The target is the C-terminal domain of ribosomal protein L7/L12 from Tistrella: MPMIPHHDATTRGLICPTCGWSVVSTALPAVLTDDRPWRLFAAGFPTTDRDRLKALAEVRGSNLVEAAKLVRAMGTGPDTLVFEGRASELVQRMARLRAAGITVATDPGFPHDTPAALAAARRVRVAL

The starting binder is an antibody Fv: VH: DVQLQESGPSLVKPSQTLSLTCSVTGDSLYSNQWSWIRKFPGNRLEYMGFVQYRGSKYYNPSLKSRISITRDTSKNQYYLDLNSVTTEDTATYYCANLAKGYWGQGTLVTVSA VL: DIVLTQSPATLSVTPGNSVSLSCRASQSISDELHWYQQKSHESPRLLIKYATELESGIPSRFSGSGSGTDFTLSINSVETEDFGMYFCQQSDSEPYTFGGGTKLEIK

Co-folded model of the target and the binder:
């Protein structure tokens, strides 16, 4: 019994017209399936730098007052934990902090630190 | 549920090194500062220093380079070494994460000949 | 080092009455003042952080006030479980420092 092509708005694959069994081919980028708790660390900056403070507050989901409290405890190296979460969340937050000029690090090393992984993570948010 | 537990000797002779271990369960050492604090007879508390997950450290200058705080992330432990102890180092030693309000139960260390 | 001076050293109170404990810093520490309770043979327990923020799980009869150099811990209607030592701690400047403590005891 030959498999025949099938697709709808979200899937492509082959279907057996007799038994209804199907094969769906979805190749998700690794950044979208890596659900390990990754950790993002940041270096301090002057609390008078409002652009950096806004970026930190956004990444943490906090207000500016709470972000400033954290910054006062930060050292000059990227040693303060600022976010923990899945890879697709971390790659976007890392990009946001870097765009504001904040020095960041991951530990262990983050394998999805690529333009392609960032682009993939952003598409899922928009498409939803 | 986070627990901090101090372990090590309860008696140390003068001039020796006091070495303590803090074992952390229910959380990883990724949080900001992992501290050692001691309480002297008479209820006086002294902040000794901290270590962070990525290796950053702070030591109270009052300990004059006698102190070393290290960590082993694979064991989820961090350590205190206090060199050249005297009877004035007799205290209850606590490991703590002050930002999260976590404290160990404390261990009394007596420095005596 | 920033010196925290707690007063009184001992405070005797009948259960049901209200009390205030004082902590004074040797220089401004803005809101970076935290309050701990320590009962005999127990670890310190965080009550109030950043001068006024009640820690989760702490009874609402505890409250904190002040900023800069003068801080107060208030206990409305003291209960028998509240007796013990109370410490303030500052996180404005390293080394972090603790006050000398106030012993709250039954009158």
């Amino acid at each position: 019994m030959p498999m025949i092509p099938h697709h709808d708005a979200t899937t492509r694959g082959l279907i057996c017209p007799t038994c209804g069994w199907s094969v769906v081919s979805t190749a998700l980028p690794a950044v979208l399936t890596d659900d390990r708790p990754w950790r993002l660390f940041a270096a301090g900056f002057p609390t008078t730098d409002r652009d950096r403070l806004k970026a930190l507050a956004e990444v943490r989901g906090s207000n500016l007052v709470e972000a400033a409290k954290l910054v006062r405890a930060m050292g000059t190296g990227p040693d303060t934990l600022v976010f923990e979460g899945r890879a697709s969340e971390l790659v976007q937050r890392m990009a946001r902090l870097r765009a504001a000029g904040i020095t960041v690090a991951t530990d262990p090393g983050f394998p999805h630190d690529t333009p392609a992984a960032l682009a993939a993570a952003r598409r899922v948010r928009v498409a939803l | 549920d986070v627990q901090l537990q101090e372990s090590g000797p309860s008696l140390v002779k003068p001039s020796q090194t006091l070495s303590l271990t803090c074992s952390v369960t229910g959380d990883s050492l990724y949080s900001n500062q992992w501290s050692w604090i001691r309480k002297f007879p008479g209820n006086r508390l002294e902040y000794m220093g901290f270590v962070q997950y990525r290796g950053s450290k702070y030591y109270n200058p009052s300990l004059k380079s006698r102190i070393s705080i290290t960590r082993d992330t694979s064991k989820n432990q961090y350590y205190l070494d206090l060199n050249s102890v005297t009877t004035e180092d007799t205290a209850t030693y606590y490991c703590a994460n002050l930002a999260k309000g976590y404290w160990g139960q404390g261990t009394l260390v007596t420095v005596s000949a | 080092d920033i010196v925290l001076t707690q007063s009184p050293a001992t405070l005797s109170v009948t259960p049901g009455n209200s009390v205030s404990l004082s902590c004074r810093a040797s220089q401004s520490i803005s809101d970076e003042l935290h309050w701990y309770q320590q009962k005999s043979h127990e670890s310190p327990r965080l009550l109030i952080k950043y001068a006024t923020e009640l820690e989760s799980g702490i009874p609402s009869r505890f409250s904190g006030s002040g900023s800069g150099t003068d801080f107060t811990l208030s206990i409305n209607s003291v209960e028998t479980e509240d007796f013990g030592m109370y410490f303030c701690q500052q996180s404005d400047s390293e080394p972090y420092t603790f006050g000398g403590g106030t012993k709250l005891e039954i009158k």

Binder residues carry the prefix H: or L: for the heavy or light chain, and target residues have no prefix. Numbering is sequential along each chain and follows no antibody scheme. The structures and binding effects described here, however plausible, are computed and have not been measured.

The site spans strands, a loop and a helical surface. On the strands, H:Y30 of CDR-H1 rests against R39 and hydrogen-bonds to it. In CDR-H2, H:Y53 and H:R54 lie against F41 and D107, and H:S56 hydrogen-bonds to D79. H:R54 also forms salt bridges with D79 and D107 and a hydrogen bond to the backbone of loop residue P78. On the helical side, L:D31 and L:E32 pair with R72, L:Y50 leans on K69, and L:E53 pairs with K69 while sitting near the like-charged E66.

Round 1 makes the change H:R54H in the starting design, and predicted affinity decreases sharply. The variant has no reliable bound position, so its contacts cannot be read. Histidine is shorter than arginine and mostly neutral, and probably cannot replace its pairing with D79 and D107.

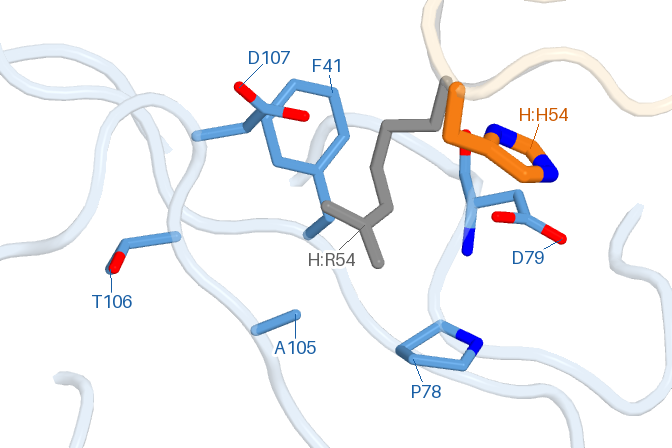
H:R54H overlaid on the earlier pose near F41, P78, D79 and D107, with the old side chain gray, the new one orange and target residues blue. Each close-up shows one of several predicted models, with close polar atoms joined by dashes; the text counts only contacts that most of the models share.

Round 2 combines H:Y30M, L:E32W and L:Y50M, which are predicted to diminish binding greatly. The changes remove the aromatic rings lying on R39 and K69 and an acidic partner of R72. No dependable complex emerges, and the loss cannot be assigned to any one change.

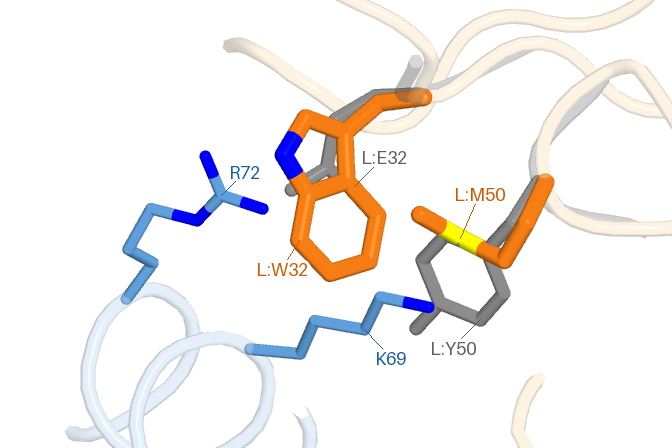
L:E32W and L:Y50M overlaid on the earlier pose, with K69 and R72.

In round 3, H:R54F is expected to reduce affinity severely. Phenylalanine could in principle stack on F41, but the variant finds no clear binding mode. Together with the histidine result, this suggests that a ring cannot substitute for the charge, reach and hydrogen bonding of arginine between D79 and D107.

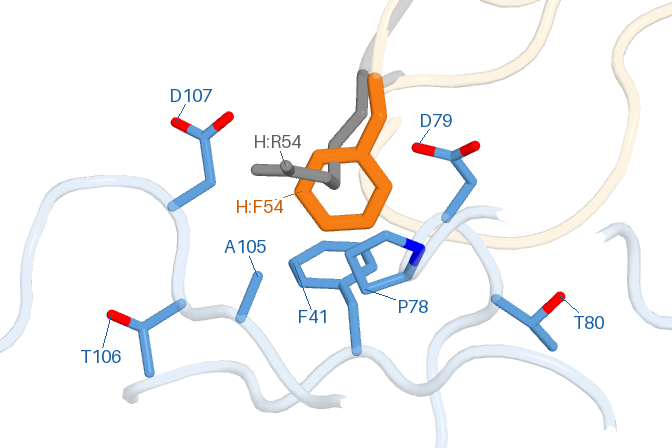
H:R54F overlaid on the earlier pose near F41, P78, D79 and D107.

Round 4 introduces H:Q33K and H:S56N, and the modelled interface improves greatly. H:Q33 only grazes A73, whereas H:K33 donates a hydrogen bond to its backbone, plausibly helped by its longer reach. H:N56 gives up the serine's hydrogen bond to D79 and settles against that residue instead. The contributions are not separated, and both changes pass into the current lead.

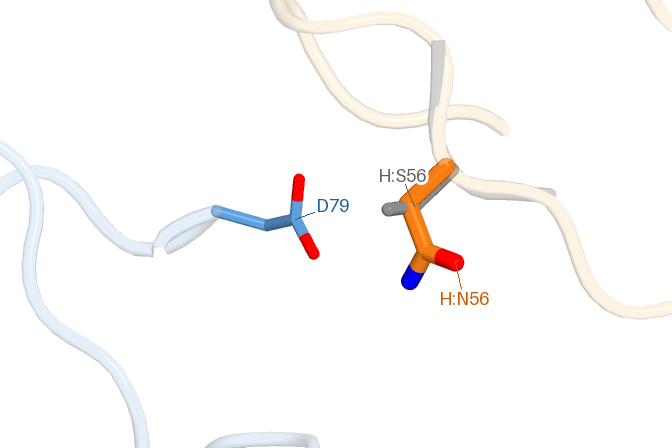
H:S56N beside target residue D79.

With H:N56T in round 5, predicted affinity decreases. Threonine restores a hydrogen bond to D79 but loses the close fit that asparagine makes against it. That fit may be worth more here than a bond from a short hydroxyl side chain, and H:N56 stays.

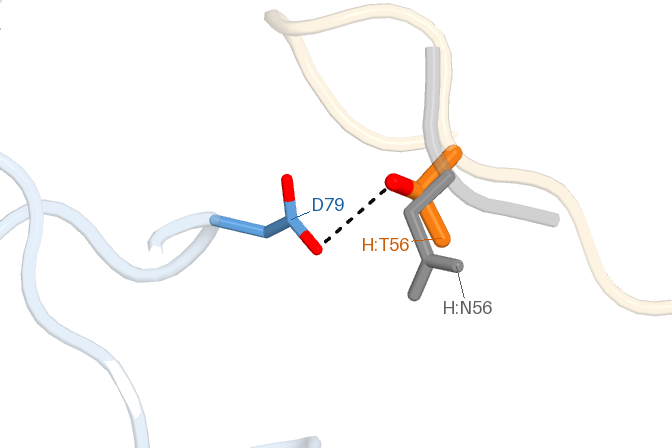
H:N56T beside target residue D79.

Round 6 pairs H:K33S with H:N56R, and the modelled interface deteriorates. Serine makes no lasting contact, while H:R56 takes over the bond to the A73 backbone and lies along G75 and D79. Elsewhere, H:Y30 loses its hydrogen bond to R39, and H:R54 exchanges its salt bridge with D79 for simple packing. The new arginine contacts apparently do not compensate for what is given up.

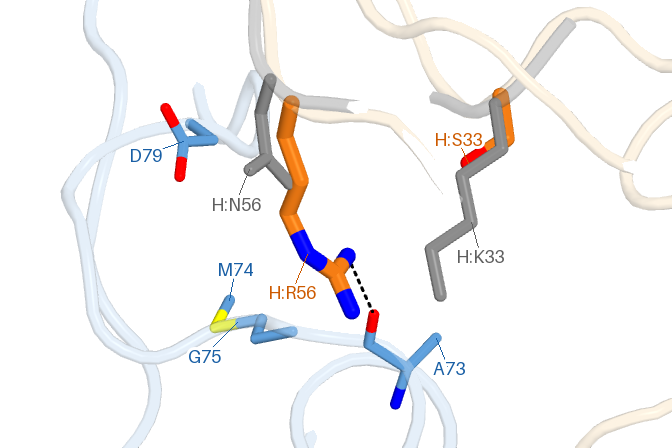
H:N56R and H:K33S with A73, M74, G75 and D79.

Round 7 applies H:Y30M, H:Y53L and L:Y50Q, a set expected to reduce affinity substantially. In the current lead, these tyrosines cover R39, the F41 and D107 patch, and K69, respectively. The variant cannot be placed with confidence, possibly because so much flat aromatic surface disappears at once.

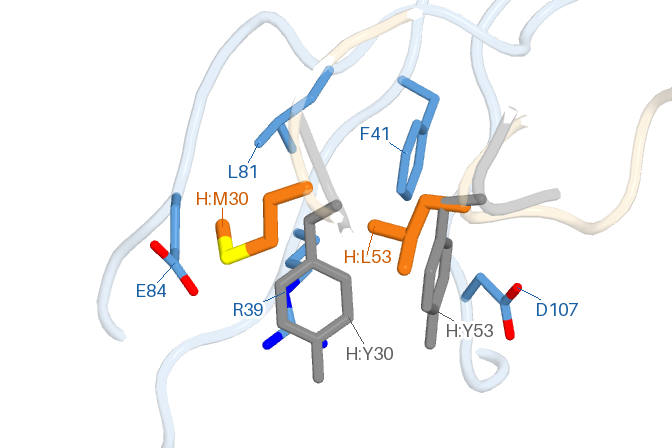
H:Y30M and H:Y53L with R39, F41, L81, E84 and D107.

In round 8, H:Y53R and H:R54M together cause a large decrease in predicted affinity. The ring against F41 is gone, methionine cannot form salt bridges with D79 or D107, and the bound arrangement becomes uncertain. An arginine one position earlier does not seem to stand in for H:R54, at least in this pairing.

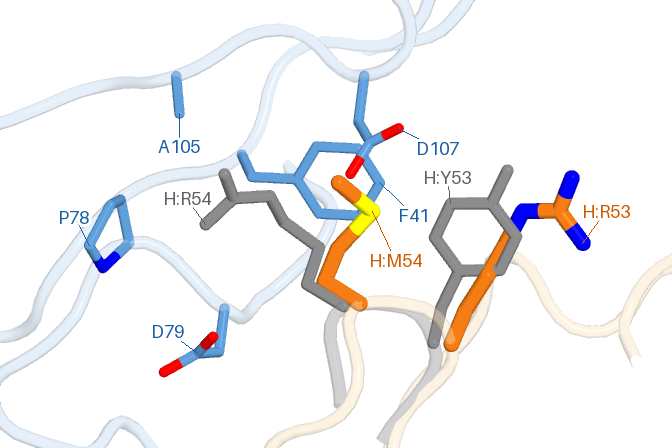
H:R54M and H:Y53R overlaid on the earlier pose near F41, P78, D79 and D107.

Round 9 tests H:S31N, which is predicted to boost binding. Serine has no persistent target contact, while the larger asparagine reaches L81, and this added packing probably explains the gain. H:R54 loses its salt bridge with D79 at the same time, so that particular pairing appears dispensable. H:N31 joins the current lead.

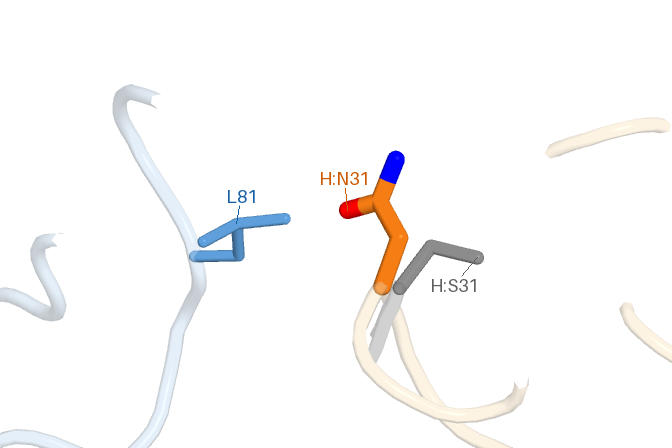
H:S31N beside target residue L81.

Round 10 brings H:Y30D, H:R54H and L:E32D, and the modelled interface deteriorates severely. The replaced residues contact R39, the patch around D107, and R72, respectively, and no trustworthy pose remains. H:R54H is already damaging alone in round 1 and may be sufficient here, so little can be concluded about its companions.

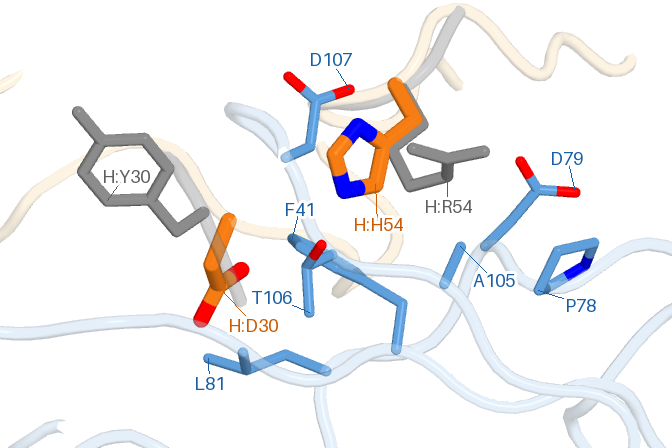
H:R54H and H:Y30D overlaid on the earlier pose near F41, P78, D79, L81 and D107.

The round 11 changes, H:Y30R, H:K33R and H:R54Y, are predicted to diminish binding sharply. Tyrosine cannot keep the salt bridge with D107, H:R30 would bring positive charge near R39, and the lysine bonded to A73 is replaced. Any of these could contribute, but the complex is too uncertain to show the new contacts.

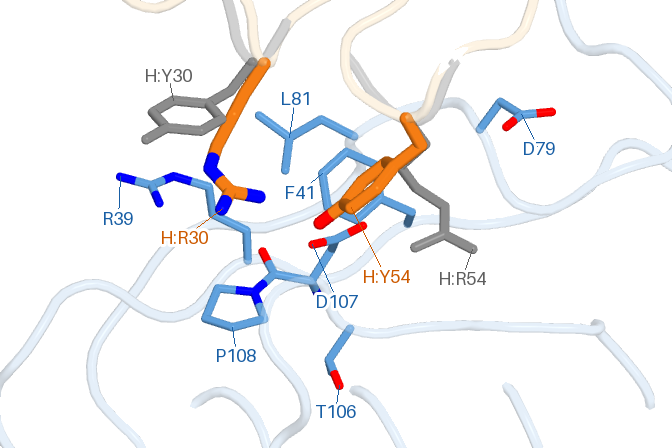
H:R54Y and H:Y30R overlaid on the earlier pose near R39, F41, D79, L81 and D107.

Round 12 combines H:N32G, H:Y53F and L:E32D, which are expected to enhance affinity. H:F53 keeps the contacts with F41 and D107, suggesting that the tyrosine hydroxyl is unnecessary, and the shorter L:D32 still pairs with R72. Neither H:N32 nor H:G32 engages the target consistently. The contacts therefore do not explain the gain, although glycine might let CDR-H1 settle more easily. All three changes enter the current lead.

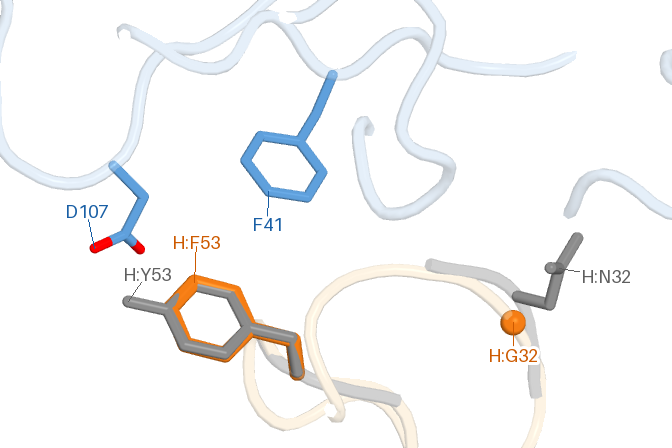
H:Y53F and H:N32G with F41 and D107.

In round 13, H:Y30K and H:F53L are made together, and predicted affinity decreases steeply. No clear binding mode survives. Lysine would put a like charge beside R39, and leucine lacks the flat face that phenylalanine presents to F41. Round 7 also has leucine at this position and fares similarly, though neither round isolates it.

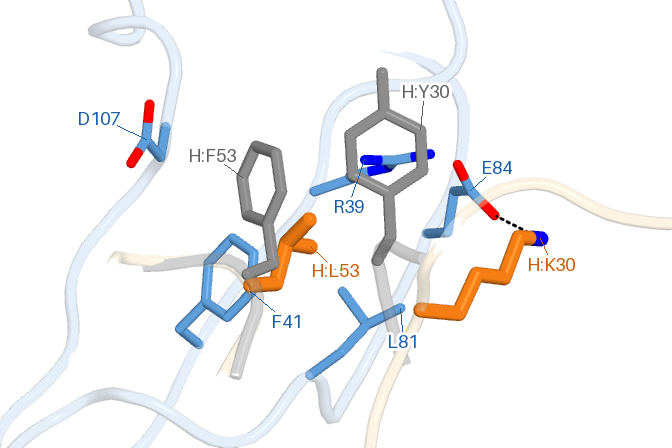
H:Y30K and H:F53L with R39, F41, L81, E84 and D107.

Round 14 tests H:Q52R, and predicted affinity is essentially unchanged. Glutamine only brushes D79 and T80, whereas arginine rests on D79 and hydrogen-bonds to the A73 backbone. H:R54 also regains its salt bridge with D79. The cost of ordering and desolvating a long charged side chain may offset these additions, and the current lead keeps H:Q52.

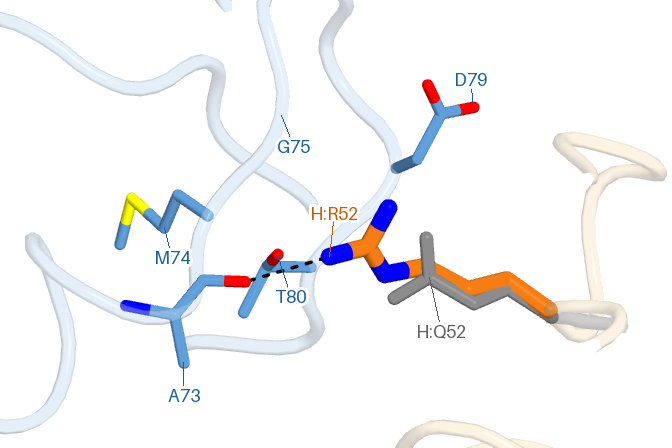
H:Q52R with A73, M74, G75, D79 and T80.

Round 15 pairs H:Y30V with L:E53R, leaving predicted binding about the same. Valine keeps the contact with R39 and also nestles against F41 and L81. The charge reversal makes E66 a salt-bridge partner but turns K69, which L:R53 touches, into a like-charged neighbour, while L:D31 gains a salt bridge with K69. The changes may each be neutral or may cancel, and neither is kept.

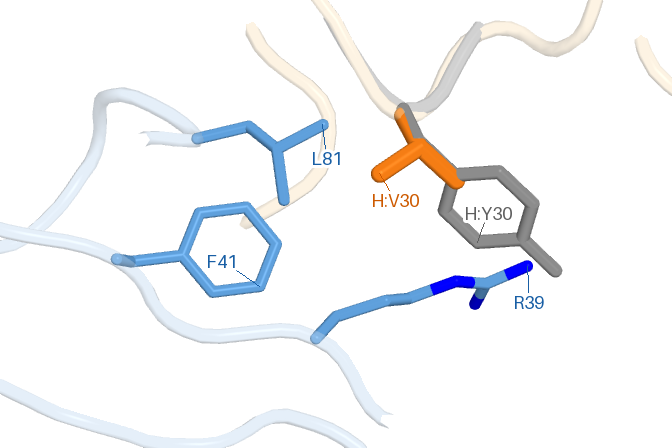
H:Y30V with R39, F41 and L81.

In round 16, H:Q52K is expected to reduce affinity. In place of glutamine's glancing contact, lysine lies against D79, forms a salt bridge with it and hydrogen-bonds to T80, and H:R54 also comes to rest on D79. These contacts do not account for the decline. One possibility is that stripping water from the compact lysine charge costs more than the new bonds return.

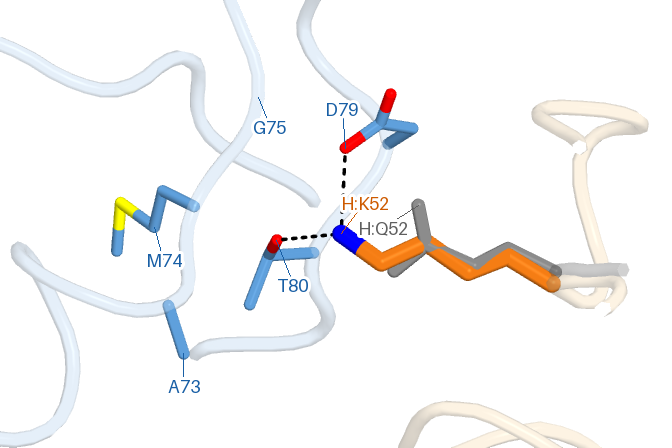
H:Q52K with A73, M74, G75, D79 and T80.

Round 17 introduces H:K33V and H:F53K, and the modelled interface deteriorates greatly. The valine side chain cannot hydrogen-bond to A73, and lysine replaces the ring on F41 with a flexible, charged chain. Either loss could matter, and the variant has no credible pose from which to judge.

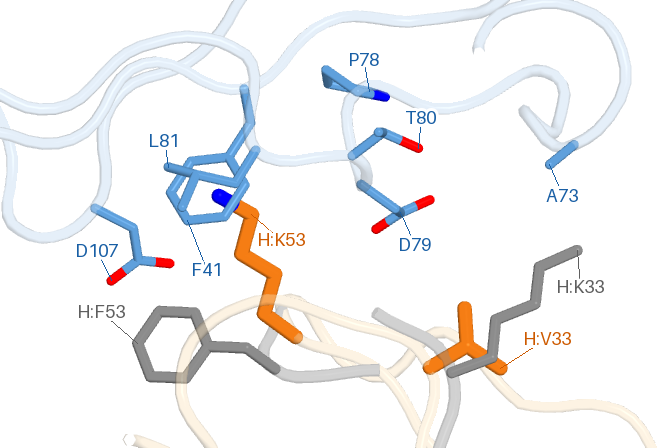
H:F53K and H:K33V overlaid on the earlier pose near F41, A73, D79 and D107.

The best design overall is the lead from round 12, with predicted affinity far above that of the start. It carries H:S31N, H:N32G, H:Q33K, H:Y53F, H:S56N and L:E32D.

Its sequence is: VH: DVQLQESGPSLVKPSQTLSLTCSVTGDSLYNGKWSWIRKFPGNRLEYMGFVQFRGNKYYNPSLKSRISITRDTSKNQYYLDLNSVTTEDTATYYCANLAKGYWGQGTLVTVSA VL: DIVLTQSPATLSVTPGNSVSLSCRASQSISDDLHWYQQKSHESPRLLIKYATELESGIPSRFSGSGSGTDFTLSINSVETEDFGMYFCQQSDSEPYTFGGGTKLEIK

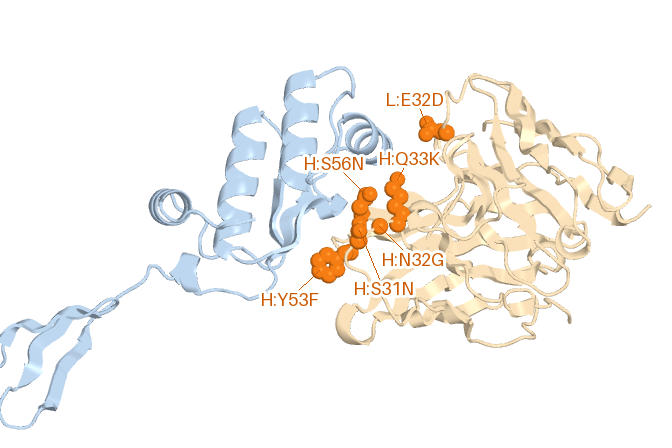
The whole final complex, with the target pale blue, the binder pale orange and side chains that differ from the start shown as orange spheres.

Against this target, the predictions favor an aromatic residue followed by arginine in CDR-H2. H:F53 and H:R54 cover F41 and D107, with the arginine also pairing with D107 and bonding to the P78 backbone. The evidence is strongest for H:R54, whose replacement sharply lowers predicted affinity both alone and in combination. The preference for phenylalanine or tyrosine beside it, over leucine or a basic residue, rests on combined changes.

Around this core, the predictions favor medium-sized amides that fit against the surface, H:N31 on L81 and H:N56 on D79, along with a long donor, H:K33, reaching the A73 backbone. Tyrosine serves at heavy-chain position 30 against R39, and valine appears tolerable. On the helical side, the favored design keeps the acidic L:D31 and L:D32 facing R72 and the ring of L:Y50 on K69, while light-chain position 53, between E66 and K69, seems to accept either charge.

The predictions argue against replacing H:R54, removing several interface rings at once, or putting threonine in place of H:N56. They also give no reward for extra positive charge in place of H:Q52, where added contacts with D79 leave predicted affinity level or lower.